Mutational study of a helical minibinder against a Bacteroidota SRPBCC protein

The starting design was a 68-residue minibinder that laid two helices across the β-strands and neighbouring loops of an SRPBCC domain-containing protein from Bacteroidota. Every structure and effect described here was predicted, and none was measured.

Target sequence, possibly a single domain of the protein: MKPPVINEVEIGCSPAMILSAFYDPEHLKGWWGVEKSLIELRTGGVFTLAWDYSEAGVKYVSSGLISNFKPAARLCIETMIYVNPERSILGPMTMDISVAKTEIGGHLKVIQDGYQSGGDWDWYHEAVVDAWPKALQFLKNYLESVAK

Starting binder sequence: SLEERLREAQEKAIEVHVKLIKLFIKHPDDLDDPDKQPVLQELVEELTEIHREMKRLRREIEEEEEEQ

Modelled complex:
Amino acid sequence: MKPPVINEVEIGCSPAMILSAFYDPEHLKGWWGVEKSLIELRTGGVFTLAWDYSEAGVKYVSSGLISNFKPAARLCIETMIYVNPERSILGPMTMDISVAKTEIGGHLKVIQDGYQSGGDWDWYHEAVVDAWPKALQFLKNYLESVAK
Amino acid sequence: SLEERLREAQEKAIEVHVKLIKLFIKHPDDLDDPDKQPVLQELVEELTEIHREMKRLRREIEEEEEEQ
Repeated sequence: MKPPVINEVEIGCSPAMILSAFYDPEHLKGWWGVEKSLIELRTGGVFTLAWDYSEAGVKYVSSGLISNFKPAARLCIETMIYVNPERSILGPMTMDISVAKTEIGGHLKVIQDGYQSGGDWDWYHEAVVDAWPKALQFLKNYLESVAK
Repeated sequence: SLEERLREAQEKAIEVHVKLIKLFIKHPDDLDDPDKQPVLQELVEELTEIHREMKRLRREIEEEEEEQ
């Protein structure tokens, strides 16, 4: 089994705004490039994100169930799977997004877990380890720009 | 066992997620129109029920562990 991928960043805007970046379609598109989504923002609701939208459809899709949602504080996804058409389907995984209030705004922590070993899991774990720190830095810049 | 039932529910959730993803890949523009994607609503409802079952099973497993 591969270790969880854990990333943290402090962002100079409200915890509510930070957490909304993971479910608000305008924010999802702005920082994460999510072009299509289906999110029912409640426990038991679906959490589906899609990337690389074209006339041929979408290319990459992740889908899971919201296991916990606390406004401005926590969004947890379970039974998450990821589809890349050039690879096998990966899952189940979890994603745990939490925000703690700080003096300048909020402290965001993102944990993605459930990695198996071998084959496309090794590729995916390595890709996610590389991508998340860059994505969270972009998110910080995006949110601080939007919040003025 | 309760744990076996939880695994079975999780596997069913994965199967439904795969069906939902296939709809997303093929028909991303139709997902906002319920008249065009009635199967989507059925899949979402199925996932809601599976979530309730998983939550109930987890609670029962915790209760058994506490009684030891």

The binder's first helix set I14, H17, I21 and F24 along a partly hydrophobic stretch running from the target's P92 and I81, past S63 and V61, to L38. In the following loop, binder D29 formed a salt bridge with target K36. The second helix placed L40, L47 and H51 against target L38, L65 and G44, respectively. Each step was compared with the working design, the highest-ranking sequence up to that point. Mutations always refer to the binder and were carried forward only where stated.

Step 1. I14→D ranked much lower. The isoleucine, in the first helix, had rested on target I81 and P92, whereas the variant could not be placed reliably. Putting a carboxylate against these nonpolar residues probably cost both packing and hydration.

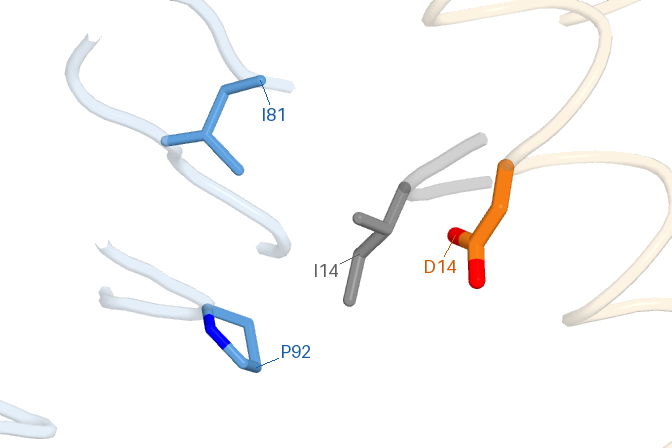
I14→D beside target I81 and P92, with the old side chain in gray, the new one in orange and target residues in blue. Throughout, dashed lines are the polar contacts of just the one model drawn; a bond that most other predictions lack is treated as absent in the text.

Step 2. With H17→P, predicted binding was far weaker. The histidine had hydrogen-bonded to target S63 and lain against G64, L65 and I81. Proline cannot form that side-chain bond and tends to disrupt helices, which may explain why no dependable binding mode emerged.

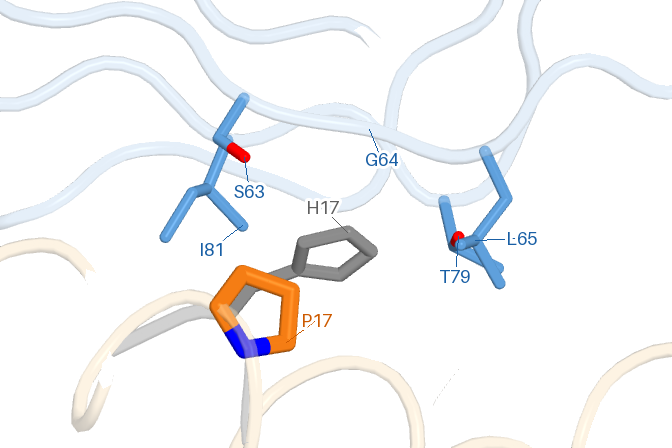
H17→P with target S63, G64, L65 and I81.

Step 3. Q10→Y and F24→N together lowered predicted affinity sharply, leaving the binder's placement uncertain. Q10 had touched only target T79, while F24 had covered K36, S37, L38, T48, A50 and V61. A small polar amide seemed a poor replacement for that ring, although neither mutation was tested alone.

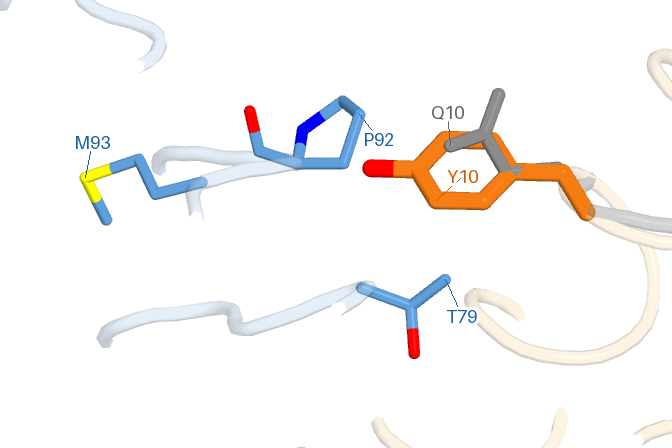
Q10→Y, overlaid on the earlier pose, near target T79, P92 and M93.

Step 4. The variant carrying F24→M and R58→M was expected to be a weaker binder. Methionine at 24 kept only target K36 and T48, and the second helix lost its salt bridge from R58 to target E78. New contacts from binder L20 and L31 to target L38 apparently did not compensate.

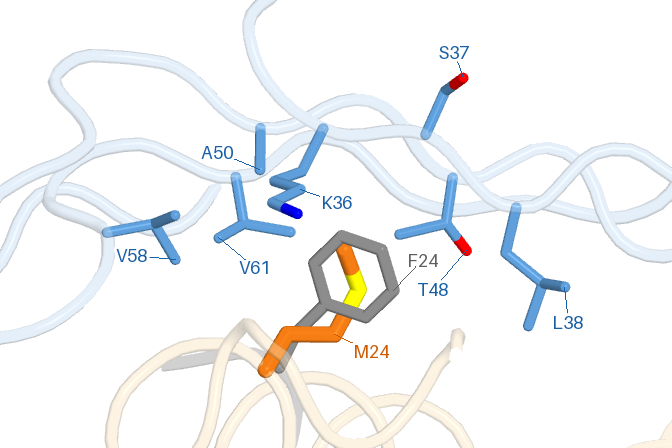
F24→M with target K36, L38, T48, A50 and V61.

Step 5. I21→M ranked lower and gave no trustworthy arrangement of the complex. The isoleucine had sat among target V61, S63, I81 and V83. Methionine is also hydrophobic, so the site may prefer a compact, β-branched shape to a long, flexible one.

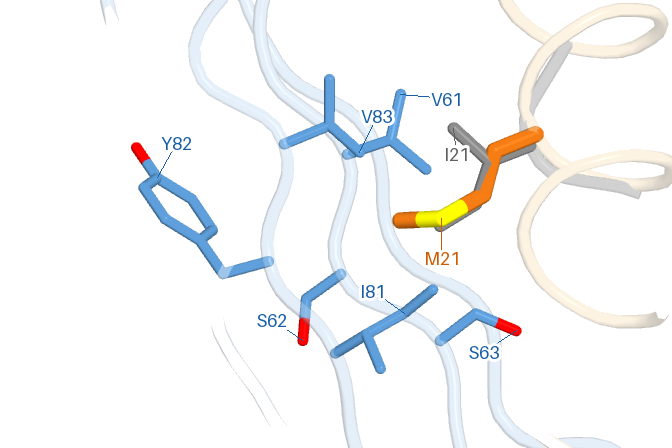
I21→M among target V61, S63, I81 and V83.

Step 6. Predicted affinity was lower for L20→A. The leucine had only grazed target V46, T48 and S63, and alanine made no persistent contact. Binder F24 and L40 also lost their respective contacts with target S37 and L38, suggesting that L20 helped position its neighbours.

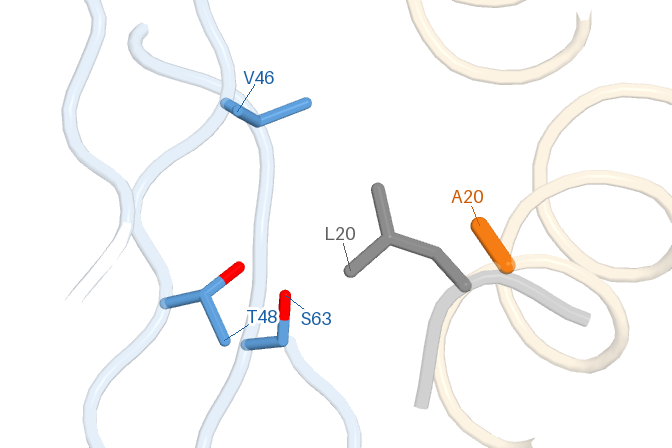
L20→A facing target V46, T48 and S63.

Step 7. Combining Q10→Y with F24→W weakened predicted binding. Tyrosine reached target P92 as well as T79, and tryptophan kept most of the phenylalanine's partners, but binder residues 24 and 25 both lost target V61. The drop was milder than in step 3, which shared Y10, so a large aromatic ring appeared to suit position 24 better than asparagine.

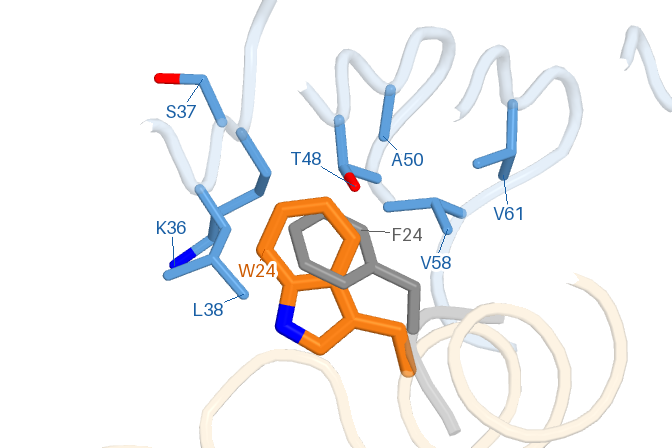
F24→W with target K36, S37, L38, T48 and V61.

Step 8. On its own, F24→H was expected to make a much weaker binder, and its position on the target was unresolved. The smaller, more polar imidazole was probably unable to replace phenylalanine over target L38, A50 and V61.

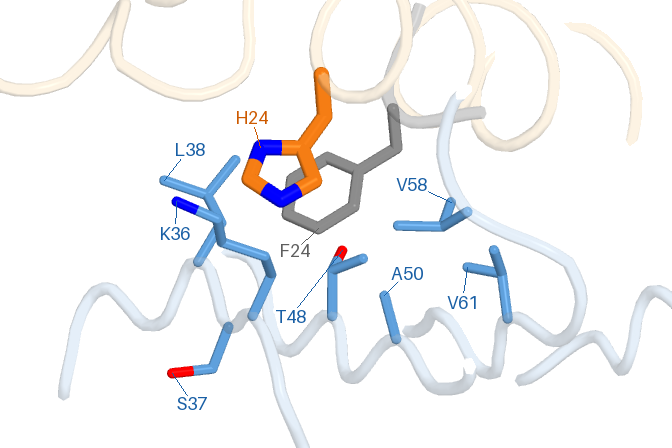
F24→H beside target L38, T48, A50 and V61.

Step 9. H17→Y ranked lower, with no reliable model of its contacts. Tyrosine can form hydrogen bonds, but its hydroxyl lies farther from the backbone than histidine's nitrogens. It may have fitted poorly over target G64 or failed to keep the bond to S63.

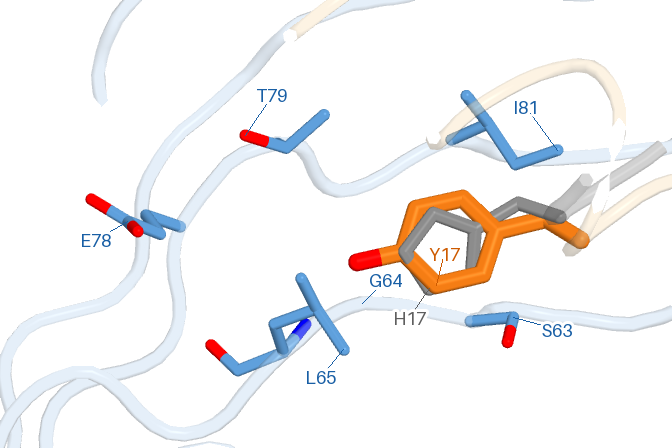
H17→Y near target S63, G64, L65 and I81.

Step 10. Predicted affinity fell steeply with I21→L and D29→L, and the complex became ill-defined. The first mutation moved the side-chain branch facing target V61 and I81; the second removed the loop's salt bridge to K36 and hydrogen bond to Y53. Either could have been responsible.

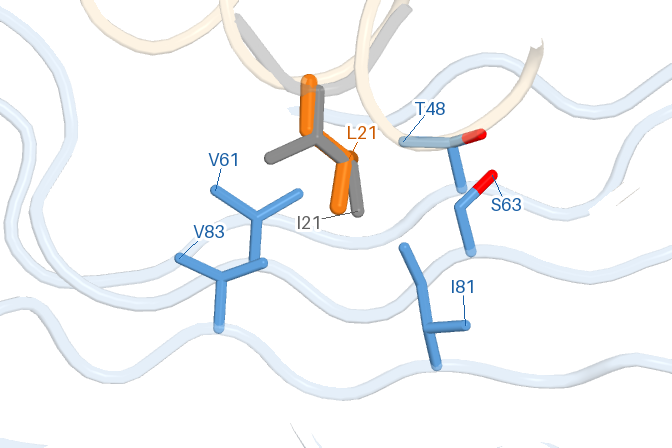
I21→L with target V61, S63, I81 and V83.

Step 11. The pair A13→E and L47→I ranked far lower and could not be positioned with confidence. A13 had just brushed target T79, and L47 had rested on L65. Glutamate may have brought unwelcome charge near target E78, or isoleucine may have packed less well from the second helix.

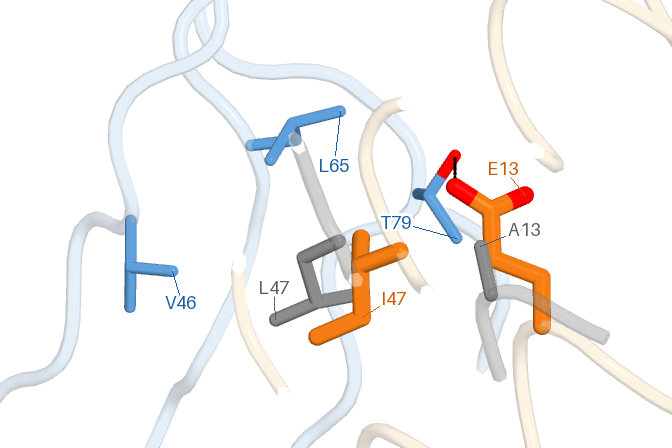
A13→E and L47→I with target V46, L65 and T79.

Step 12. Q10→E raised predicted affinity and entered the working design. The glutamine had touched target T79, yet the glutamate had no lasting partner, and binder I25 lost target V61. These contacts did not explain the gain.

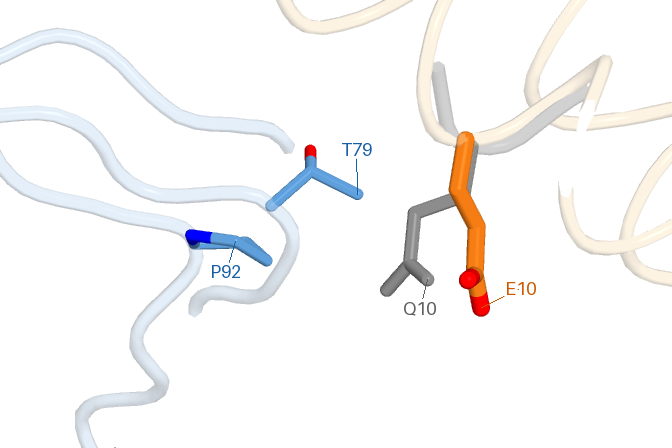
Q10→E near target T79 and P92.

Step 13. For H51→K, predicted binding was much weaker and no clear pose was obtained. The histidine, in the second helix, had lain against target T43 and G44. A long, charged side chain may have been difficult to accommodate so close to the target's backbone.

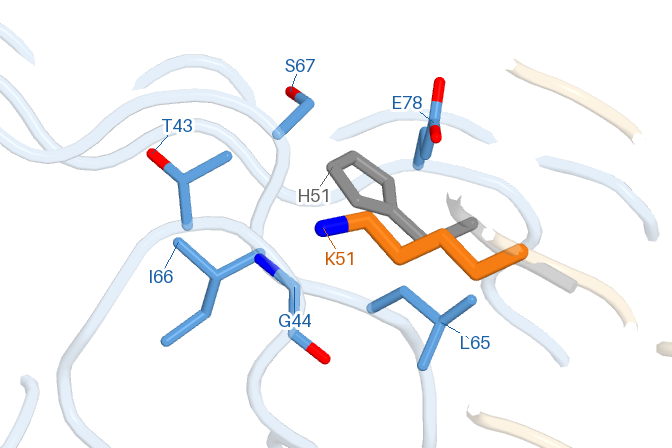
H51→K with target T43, G44, L65 and E78.

Step 14. L40→I with M54→D gave what was expected to be a far weaker binder, of uncertain orientation. In the working design, L40 met target L38 and M54 met T79. Aspartate might have been repelled by the adjacent target E78, but its effect could not be separated from the reshaping at position 40.

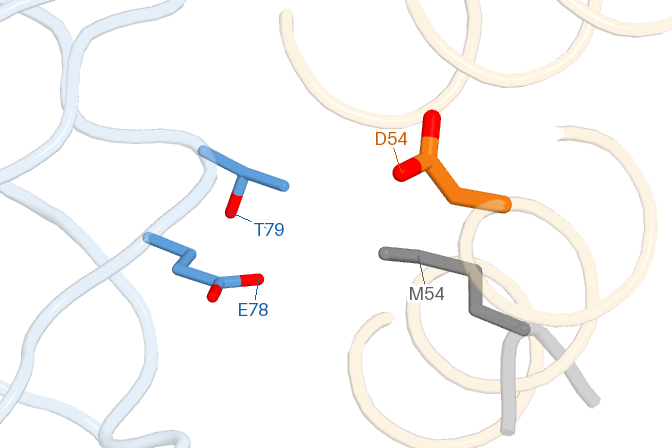
M54→D beside target E78 and T79.

Step 15. L47→Y ranked much lower. Leucine had fitted against target V46 and L65, whereas the variant found no convincing placement. A rigid phenol was plausibly too bulky for this aliphatic patch.

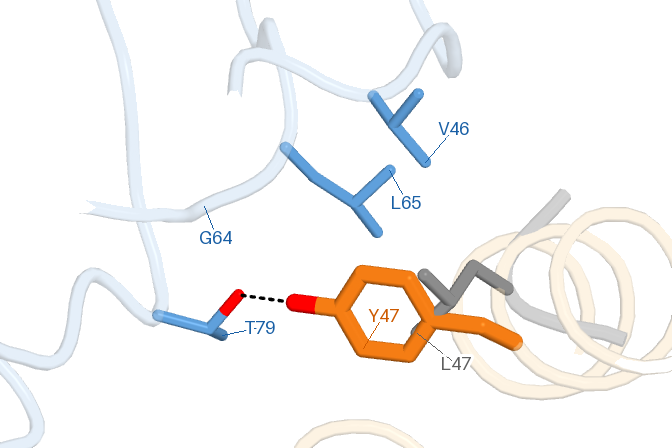
L47→Y with target V46, G64 and L65.

Step 16. Predicted affinity was lower with H51→L. The leucine left target T43 and G44 for L65, S67 and E78, while binder L47 lost target V46 and binder T48 lost its hydrogen bond to R42. Accommodating the leucine seemingly disturbed the rest of the second helix's contacts.

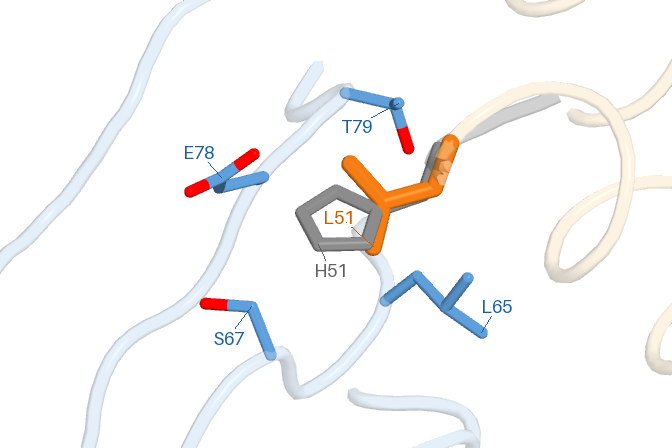
H51→L near target L65, S67 and E78, with the earlier binder overlaid on the new pose.

Step 17. H51→A, at the same position, was expected to be a stronger binder and became the working design. Alanine kept only target G44, while binder M54 gained a contact with target E78. Given the results for lysine and leucine, a small side chain probably let the helix settle more comfortably.

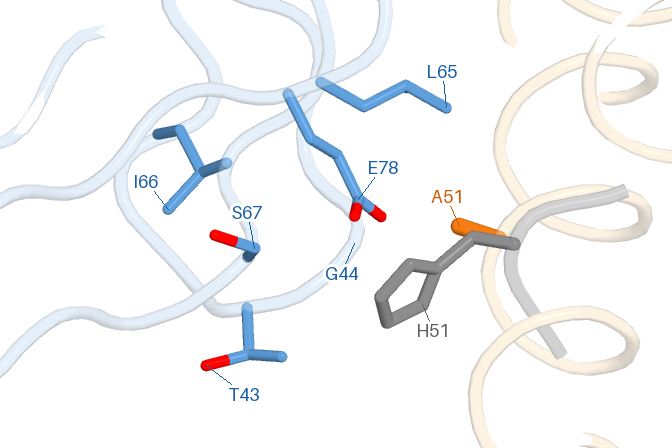
H51→A with target T43, G44 and E78.

Step 18. A13→N and V39→T together ranked much higher, and both were kept. Where alanine had simply touched target T79, asparagine hydrogen-bonded to its backbone; loop position 39 had no stable target contact before or after. The binder shifted, bringing E10 onto target P92 and L20 onto V46, moving I14 from P92 to I89, and drawing H17 away from L65. The new bond was a plausible cause, but neither mutation was isolated.

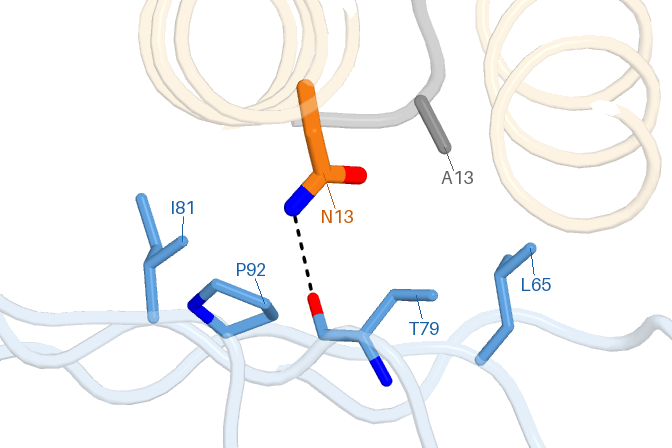
A13→N with target T79, I81 and P92.

Step 19. L20→D made predicted binding far weaker, with no dependable pose. The leucine had by then been resting on target V46, and aspartate probably introduced an unpaired charge there. As in step 6, the position appeared to need hydrophobic bulk.

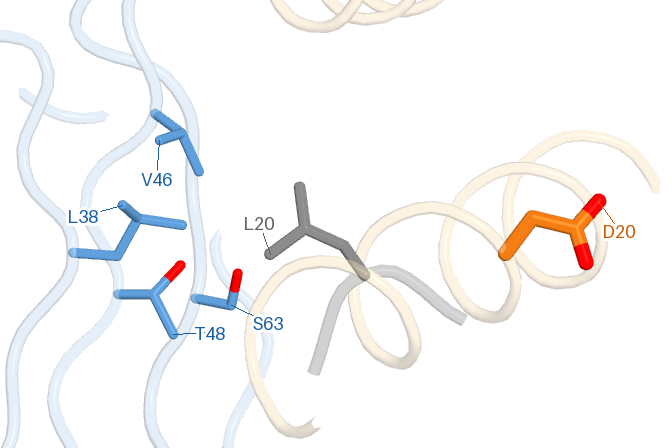
L20→D, overlaid on the earlier pose, near target L38, V46, T48 and S63.

The best design overall came from step 18 and carried Q10→E, A13→N, V39→T and H51→A. It ranked far above the starting design, and its interface was modelled with confidence.

Final binder sequence: SLEERLREAEEKNIEVHVKLIKLFIKHPDDLDDPDKQPTLQELVEELTEIAREMKRLRREIEEEEEEQ

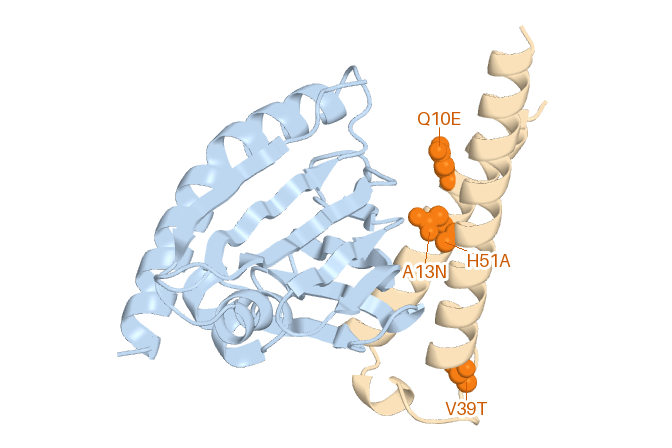
The final complex, with the target in pale blue, the binder in pale orange and the mutated side chains as orange spheres.

For this target, the predictions favored a first helix with hydrophobic side chains at binder positions 14, 20, 21 and 24: isoleucine toward target I89, leucine on V46, isoleucine on V61 and phenylalanine over K36, L38 and T48. Among these lay the hydrogen-bonding residues, H17 to target S63 and, on less direct evidence, N13 to the backbone of T79. Glutamate was preferred to glutamine at 10. On the second helix, the predictions favored leucine at 47 against target L65 and a small residue at 51. Binder L40 and M54 on target L38 and T79, and a salt bridge from binder K55 to target E78, completed that side, though none was tested singly. The predictions argued against aspartate at 14 or 20, proline or tyrosine at 17, alanine at 20, methionine at 21, polar residues at 24, tyrosine at 47, and lysine or leucine at 51.